Side-chain substitutions in an antibody Fv against a PsbP C-terminal domain-containing protein

The starting design is an antibody Fv modelled with both chains against its target, a bacterial PsbP C-terminal domain-containing protein. Nothing here comes from experiment: the structures and the binding effects are all computational predictions.

Target sequence: MQRCSTGRLLLYLLISGLITLQGCSAKEQSMQGMKVGLHIDAVLEFVTEYPLDWSKDRRVVYGTNDGEVRWTYPDDAKIMLRVLSYERPAEISSPAQRLTRELPDYPGQNILVSEKELLPAGEAVHLTAQTPKADVEAYQLTTTSRNYTIALIVPRETLAEYKVMMSEIIQSFNFVE

Starting design: VH: EVQLVESGGGLVQPGGSLRLSCAASGFTLSDHEMHWVRQAPGKGLEWVASIVSSYGITSYADSVKGRFTISADTSKNTAYLQMNSLRAEDTAVYYCARHQFNRLLYWGQGTLVTVSS VL: DIQMTQSPSSLSASVGDRVTITCRASQSTNRLPAWYQQKPGKAPKLLIYSASNLQSGVPSRFSGSRSGTDFTLTISSLQPEDFATYYCQQAGLFTFTFGQGTKVEIK

Predicted starting complex, target first:
Amino acid sequence: MQRCSTGRLLLYLLISGLITLQGCSAKEQSMQGMKVGLHIDAVLEFVTEYPLDWSKDRRVVYGTNDGEVRWTYPDDAKIMLRVLSYERPAEISSPAQRLTRELPDYPGQNILVSEKELLPAGEAVHLTAQTPKADVEAYQLTTTSRNYTIALIVPRETLAEYKVMMSEIIQSFNFVE
Amino acid sequence: EVQLVESGGGLVQPGGSLRLSCAASGFTLSDHEMHWVRQAPGKGLEWVASIVSSYGITSYADSVKGRFTISADTSKNTAYLQMNSLRAEDTAVYYCARHQFNRLLYWGQGTLVTVSS
Amino acid sequence: DIQMTQSPSSLSASVGDRVTITCRASQSTNRLPAWYQQKPGKAPKLLIYSASNLQSGVPSRFSGSRSGTDFTLTISSLQPEDFATYYCQQAGLFTFTFGQGTKVEIK
């Protein structure tokens, strides 16, 4: 799996004839060539598949069904998959306000909220956000009593490269009863 | 390289029993959702059973519930299908397959079970 | 459980023809199907996943689409190696359901 820095093509055009393209091409990330793990969480009440080689960190708030599972890429870049589950608050918030509260370390400057999507787990709101540290793609689901957010955090300006991977992961996400 | 190799098929009389094996290589079987799918001669594919052995989860098609048992041995990286009270309609090629993202991406080559007097 | 009804059960076609196979779910579903090709004596091979995504190594003449509960596999220009039986598949939680199959034969 190879990555190139953003702006590869633009730099080529700006330095006419003197720049070679970087020695790699941007590649769409997918799970098809990766080892895959299965996570089934009886406390947070969800199931998903995930990249097996990523480091798992699970936190559950003692005495509740609230918590988070994080899967972090092991190389230089901080690439992270997060599943958050918590009791649905009484106060209604917009999807963008909700995302800002859920991911306080990634304050979005351009949060785009897409039309609702129908996932195996139900209707979800799809969001993308650009932040100073990273880009975020997220899916928000709400049950009668709980909020769930599945978020992929990737290097700035690389979100399009992870579209297939996120689609594969979110298709594997579901609730367990 | 992911590989699945089925074995243990053969001829058995109605009411008899047979155990199929699915030897896995290139991945840790207990970390995956494993399936048995069968195909009667000249007919279509029929899902039979699944297991996620690290979580103790099993599921069965209605046509085999109470007669078939799926299991796994993690030390041998092998899944099993124990088939009891066999009937003529259980005659089929039995495939082992591994689930990935709501599809069966990897398949074995199948083992034939014939239930006949 | 969701049943998958596949049509037609068989069809005859010539090399170069456009072929369309339809699979209908018995009720509304948010789960997207997969499509498999099977040749005699061989295990099924995944072609399409999540209704429209092409599996790695599958020729671009294969495509999939969705309209409501109807899912379609299309072969834009049939090749000699495409004469086979095709199955749609729906996933449940830890379960699977297959369509009855469509045999594509030489005319």

Numbering is sequential along each chain. Heavy-chain CDR-H2 covers a target strand, with Val52 on Leu38, and Tyr55 and Ile57 on Ile40. In CDR-H3, heavy-chain Phe101 lies among target Met31, Val36, Glu49 and the helix residues Glu168, Ile169 and Ser172. Light-chain CDR-L1 meets the target loop from Leu118 to Pro120, while light-chain Tyr49 and Gln55 hydrogen-bond to target Gln32. Each trial is compared with the baseline, meaning the best design so far.

Trial 1 is heavy-chain Gln100Lys, and computed binding goes down sharply. The glutamine rests against target Val36, whereas the lysine variant has no reliable pose to inspect. A positive charge may be hard to accommodate beside that nonpolar strand residue.

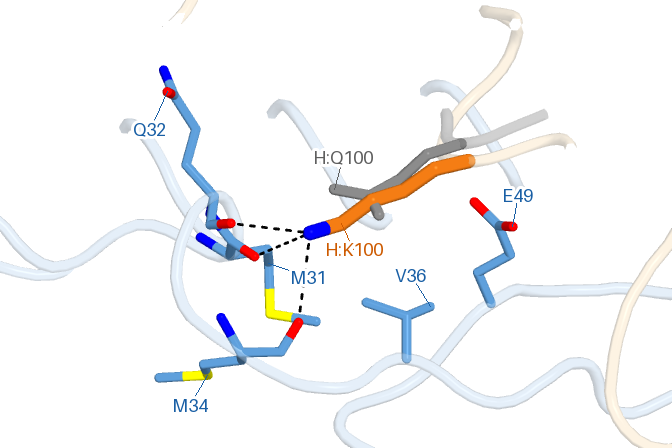
Heavy-chain Gln100Lys near target Met31, Val36 and Glu49, with the old side chain gray, the new one orange and target residues blue. Only one of the repeated predictions is pictured each time, with dashes for its possible hydrogen bonds; the text follows the consensus of the predictions, so the two can differ.

Trial 2 combines heavy-chain Phe101Trp and Arg103Leu, a pair computed to be unfavorable. In the baseline, Phe101 is well surrounded by target side chains and Arg103 forms a salt bridge with target Glu168. The variant cannot be placed with confidence. Tryptophan could crowd the site, and leucine cannot form a salt bridge, but their effects are not separable here.

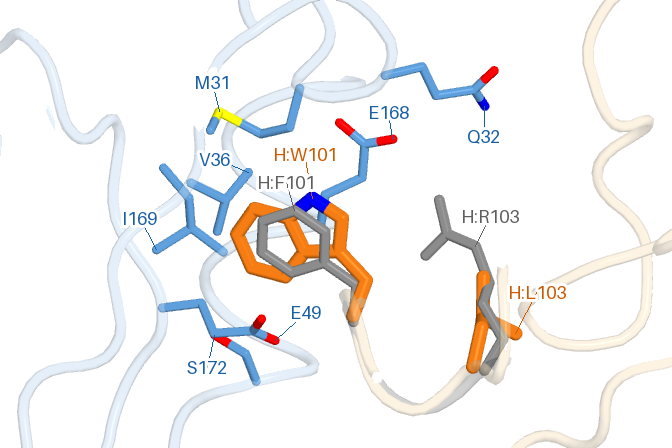
Heavy-chain Phe101Trp and Arg103Leu laid onto the earlier pose, with target Met31, Val36, Glu49 and Glu168.

With heavy-chain Val52Tyr in trial 3, the modelled interface deteriorates badly. Valine sits against target Leu38, a compact hydrophobic pairing. No dependable pose emerges with tyrosine, so I can only infer that its ring is too large for the space between CDR-H2 and the strand.

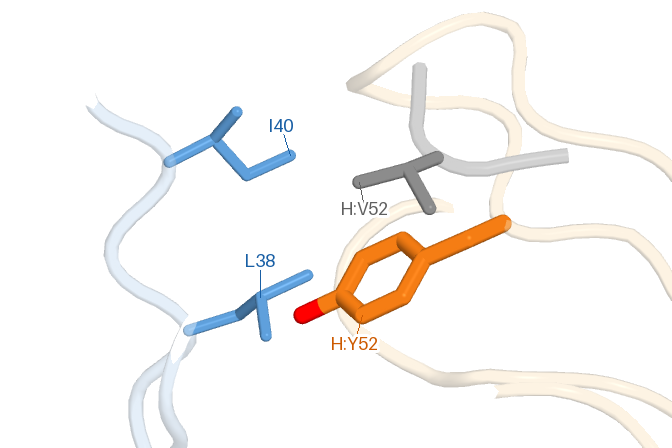
Heavy-chain Val52Tyr with target Leu38 and Ile40.

Trial 4 makes light-chain Asn30Tyr and Phe94Trp, and the result is computed to be strongly unfavorable. Asn30 lies along target Leu118, Leu119 and Pro120 and hydrogen-bonds to that loop's backbone, while Phe94 in CDR-L3 contacts target Ile40. Both replacements add bulk, and either could disturb the fit. The variant's placement is too uncertain to say which.

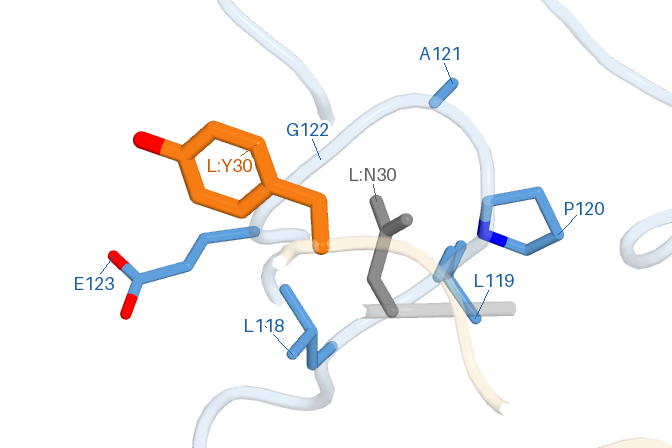
Light-chain Asn30Tyr beside the target stretch from Leu118 to Glu123.

Trial 5 pairs light-chain Ser56Gly with Phe94Ser. Computed binding falls a long way, and no trustworthy pose is found. Ser56 only grazes target Gln32, so losing the Phe94 ring from target Ile40 is the more obvious suspect. Glycine could also loosen CDR-L2, however, and neither change is tested alone.

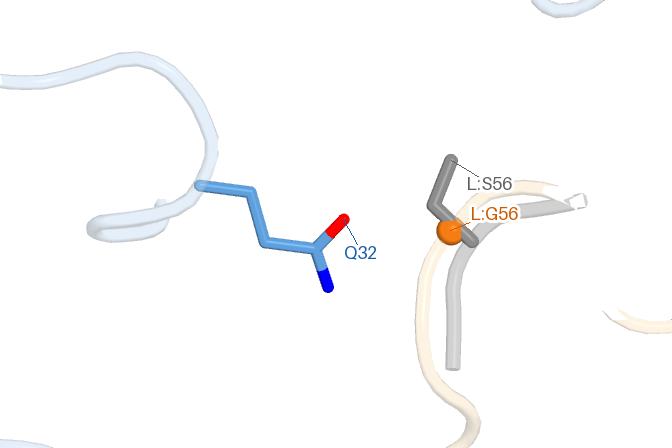
Light-chain Ser56Gly with target Gln32.

In trial 6, heavy-chain Phe101Leu comes with light-chain Ser56Asp, and the modelled interface improves greatly. Leu101 keeps the contacts with target Met31, Val36, Glu49 and Glu168, including the backbone hydrogen bond to Glu49, but gives up Ile169 and Ser172. Asp56 now lies against target Gln32 and hydrogen-bonds to it through its own backbone. The salt bridge from heavy-chain Arg103 to target Glu168 disappears, so it seems dispensable in this setting. A smaller hydrophobe may seat CDR-H3 more comfortably, or the closer approach to Gln32 may help. The credit belongs to the pair, and both enter the baseline.

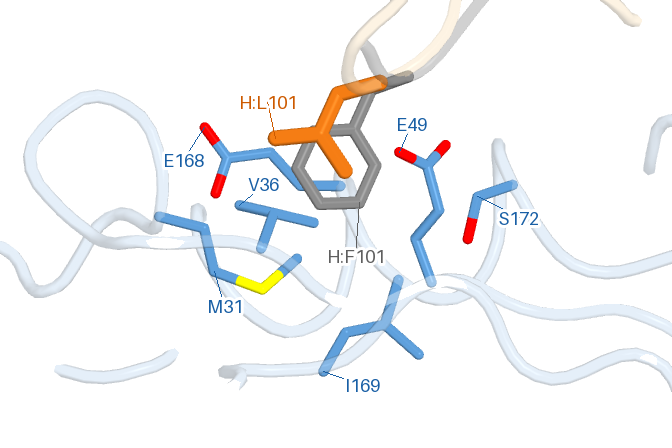
Heavy-chain Phe101Leu among target Met31, Val36, Glu49, Glu168, Ile169 and Ser172.

Light-chain Arg31Tyr, in trial 7, is computed to be favorable. Arginine contacts target Pro120; tyrosine keeps that contact and adds a hydrogen bond to target Asn174. Aromatic rings pack well on proline, and tyrosine also carries a hydrogen-bonding hydroxyl, which plausibly suits it to this spot. Elsewhere, heavy-chain Val52 reaches target Ile40, light-chain Phe94 reaches target Val176, and the light-chain Asn30 backbone bonds to target Gln171. Tyr31 is carried forward.

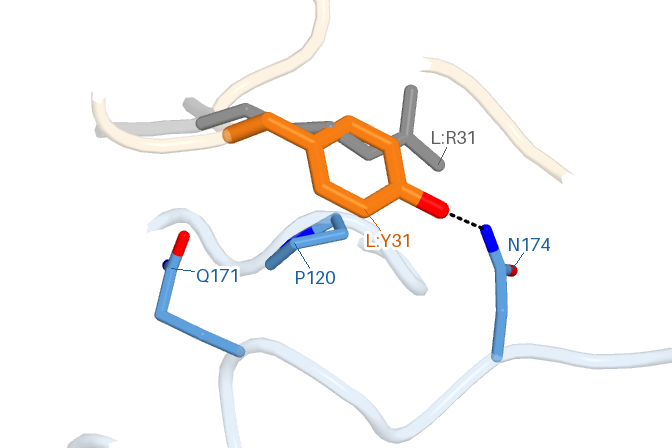
Light-chain Arg31Tyr with target Pro120, Gln171 and Asn174.

For trial 8, the substitutions are light-chain Tyr31Met and Phe94Asp, and computed binding drops steeply. The model cannot settle on a pose. Methionine lacks the ring and hydroxyl that tyrosine offers target Pro120 and Asn174, while aspartate would put a charge where phenylalanine meets target Ile40 and Val176. Either could account for the loss.

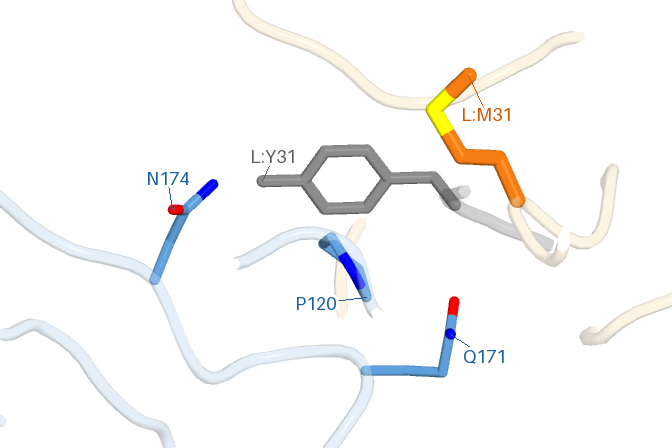
Light-chain Tyr31Met laid onto the earlier pose, with target Pro120, Gln171 and Asn174.

Trial 9, heavy-chain Asp31Val, leaves computed binding essentially unchanged. Both side chains only brush target Leu38, so this CDR-H1 position is probably too peripheral for a hydrophobic replacement to pay. Light-chain Gln55 gains some packing on target Gln32 without evident benefit, and the baseline keeps Asp31.

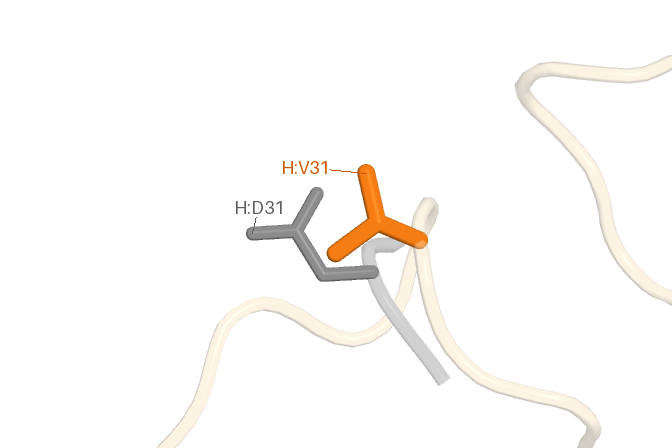
Heavy-chain Asp31Val, with no target residue near enough to be drawn.

Trial 10 introduces heavy-chain His99Arg, and computed binding goes up. The contacts do not really explain it, since histidine and arginine alike make only marginal contact with target Glu49. Longer-range attraction to that acid is possible, as is a change in CDR-H3 shape, but no salt bridge appears. Light-chain Gln55 gains packing on target Gln32, and heavy-chain Leu101 loses target Val36. Arg99 joins the baseline.

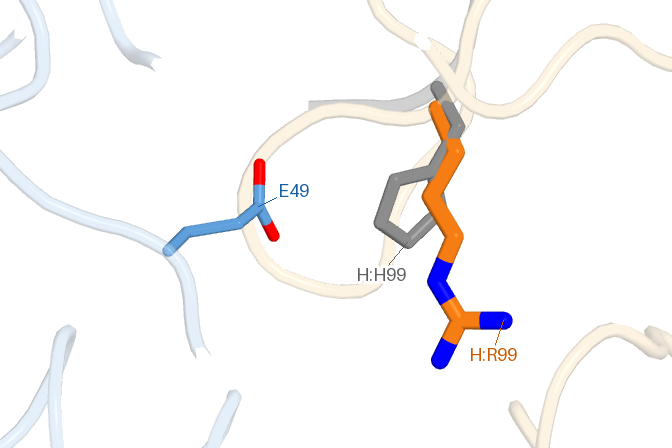
Heavy-chain His99Arg with target Glu49.

The modelled interface holds about level in trial 11, light-chain Leu54Phe. Leucine scarcely reaches target Gln32. Phe54 hydrogen-bonds to it, but through the backbone rather than the new ring, and light-chain Gln55 stops packing on the same residue. These small shifts may cancel, and Leu54 stays.

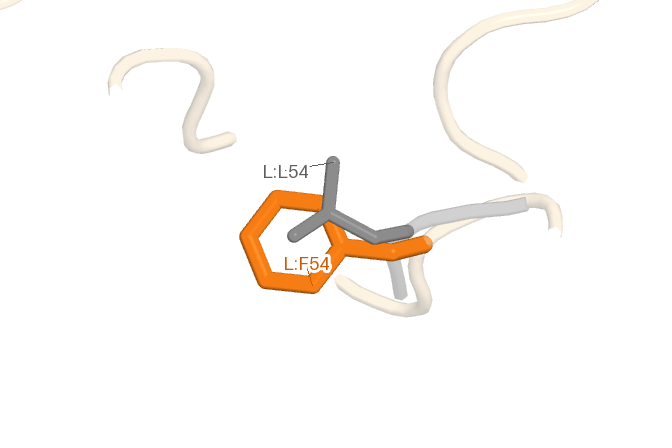
Light-chain Leu54Phe, with no target residue within drawing range.

Heavy-chain Leu101Asn is trial 12, and it is computed to be highly unfavorable. Asparagine retains the backbone bond to target Glu49 and the contact with Glu168, but loses the packing on Met31 and Glu49. The light chain also loses packing on target Gln32 and the bond from Asn30 to target Gln171. New hydrogen bonds from heavy-chain Tyr55 and Gln100 to the target backbone do not compensate. Since asparagine is close to leucine in size, the likely lesson is that this site needs a nonpolar side chain.

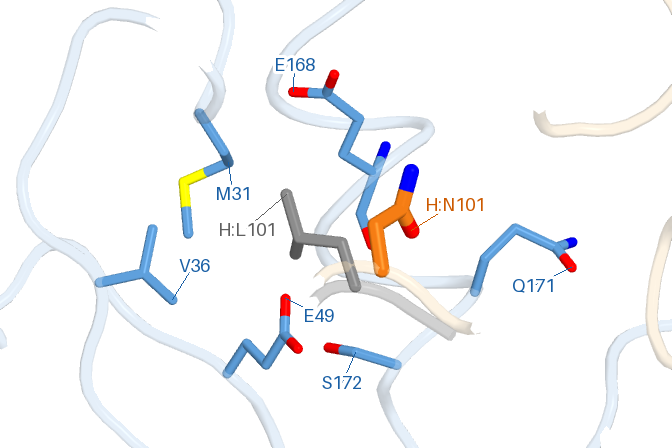
Heavy-chain Leu101Asn among target Met31, Val36, Glu49, Glu168, Gln171 and Ser172.

Trial 13 tests light-chain Asn30Leu, and the modelled interface deteriorates severely. In the baseline, Asn30 contacts target Leu118 and Leu119, bonds its side chain to the Leu119 backbone, and bonds its own backbone to target Gln171. Leucine loses all of this and merely skims target Pro120 and Asn174. Light-chain Leu32 also lets go of Gln171. Although the target loop looks hydrophobic, its backbone apparently needs a polar partner, and that bond may hold CDR-L1 in place.

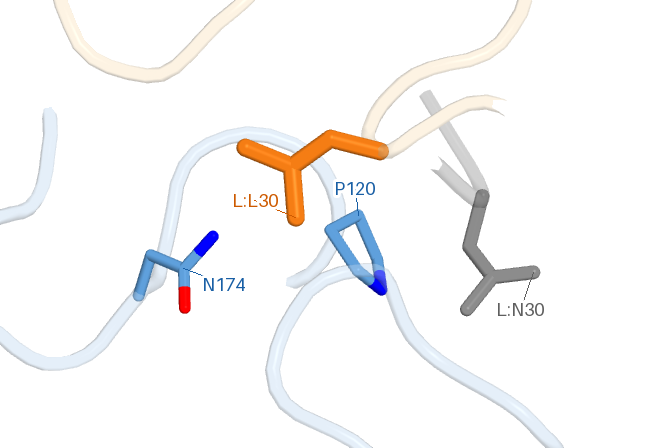
Light-chain Asn30Leu with target Pro120 and Asn174, the old binder laid onto the new pose.

Light-chain Asp56Lys in trial 14 is computed to be roughly neutral. Lysine loses the packing on target Gln32 but preserves the backbone hydrogen bond to it. Tolerance of a charge reversal suggests that the main chain matters more here than the side chain's charge. Asp56 is retained.

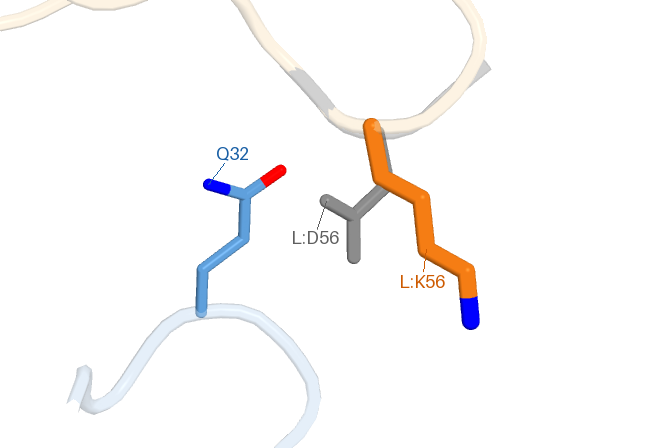
Light-chain Asp56Lys with target Gln32.

Trial 15 joins heavy-chain Asp31Glu to light-chain Tyr49Leu, with little change in computed binding. Glu31 remains at the fringe of target Leu38. Framework residue Tyr49 packs against and hydrogen-bonds to both target Gln32 and Glu168, whereas leucine hardly reaches Gln32. The contacts do not explain why that loss costs so little, though they may simply be less important than they look. Neither substitution is kept.

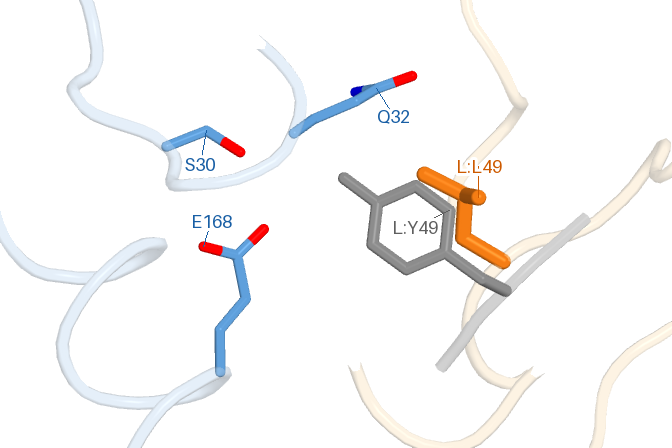
Light-chain Tyr49Leu with target Ser30, Gln32 and Glu168.

In trial 16, heavy-chain Asn102Asp, computed binding goes down heavily. Asn102 hydrogen-bonds to the backbone of target Gln171, and the aspartate variant has no credible pose. Aspartate has nearly the same shape but cannot donate a side-chain hydrogen bond to a backbone carbonyl, and its charge may be unwelcome near target Glu168. Both explanations are inferences.

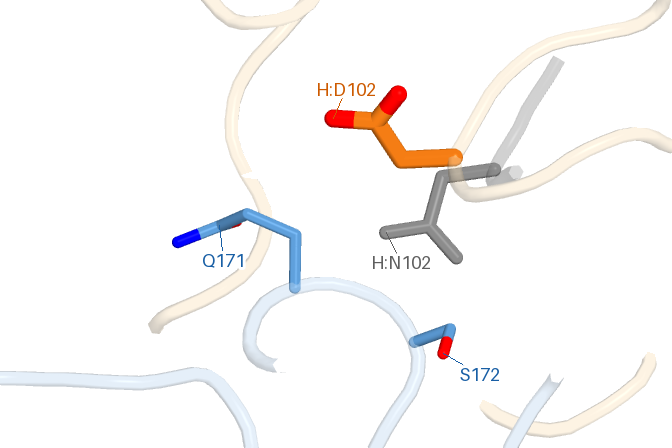
Heavy-chain Asn102Asp with target Gln171 and Ser172.

The best design overall is the baseline from trial 10, carrying heavy-chain His99Arg and Phe101Leu with light-chain Arg31Tyr and Ser56Asp. Its predicted binding is far better than that of the starting design, and its interface is modelled with confidence.

Final design: VH: EVQLVESGGGLVQPGGSLRLSCAASGFTLSDHEMHWVRQAPGKGLEWVASIVSSYGITSYADSVKGRFTISADTSKNTAYLQMNSLRAEDTAVYYCARRQLNRLLYWGQGTLVTVSS VL: DIQMTQSPSSLSASVGDRVTITCRASQSTNYLPAWYQQKPGKAPKLLIYSASNLQDGVPSRFSGSRSGTDFTLTISSLQPEDFATYYCQQAGLFTFTFGQGTKVEIK

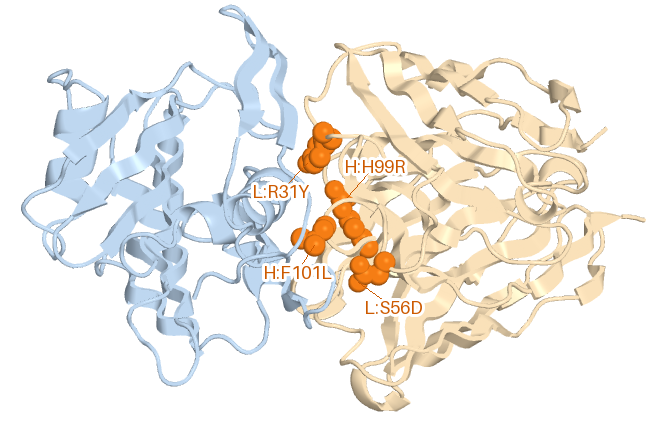
The whole final complex, with the target pale blue, the binder pale orange and the side chains that differ from the start as orange spheres.

For this target, the predictions favor a moderately sized hydrophobe, leucine, at heavy-chain 101 against target Met31, Glu49 and Glu168, and a compact valine at heavy-chain 52 against target Leu38 and Ile40. They favor neutral amides at heavy-chain 100, beside target Val36, and at heavy-chain 102 and light-chain 30, where asparagines bond to the target backbone at Gln171 and Leu119. Tyrosine at light-chain 31 spans target Pro120 and Asn174, and arginine is preferred to histidine at heavy-chain 99 for less clear reasons. Light-chain Phe94, on target Ile40 and Val176, looks worth keeping, although its replacements are only tested alongside other changes.

Heavy-chain 31 and light-chain 49, 54 and 56 appear more tolerant, with no predicted gain from the trials that leave the baseline level. What the predictions argue against is a large ring at heavy-chain 52, lysine at heavy-chain 100, a polar amide at heavy-chain 101, an acid at heavy-chain 102, and trading the hydrogen-bonding asparagine at light-chain 30 for a hydrophobe.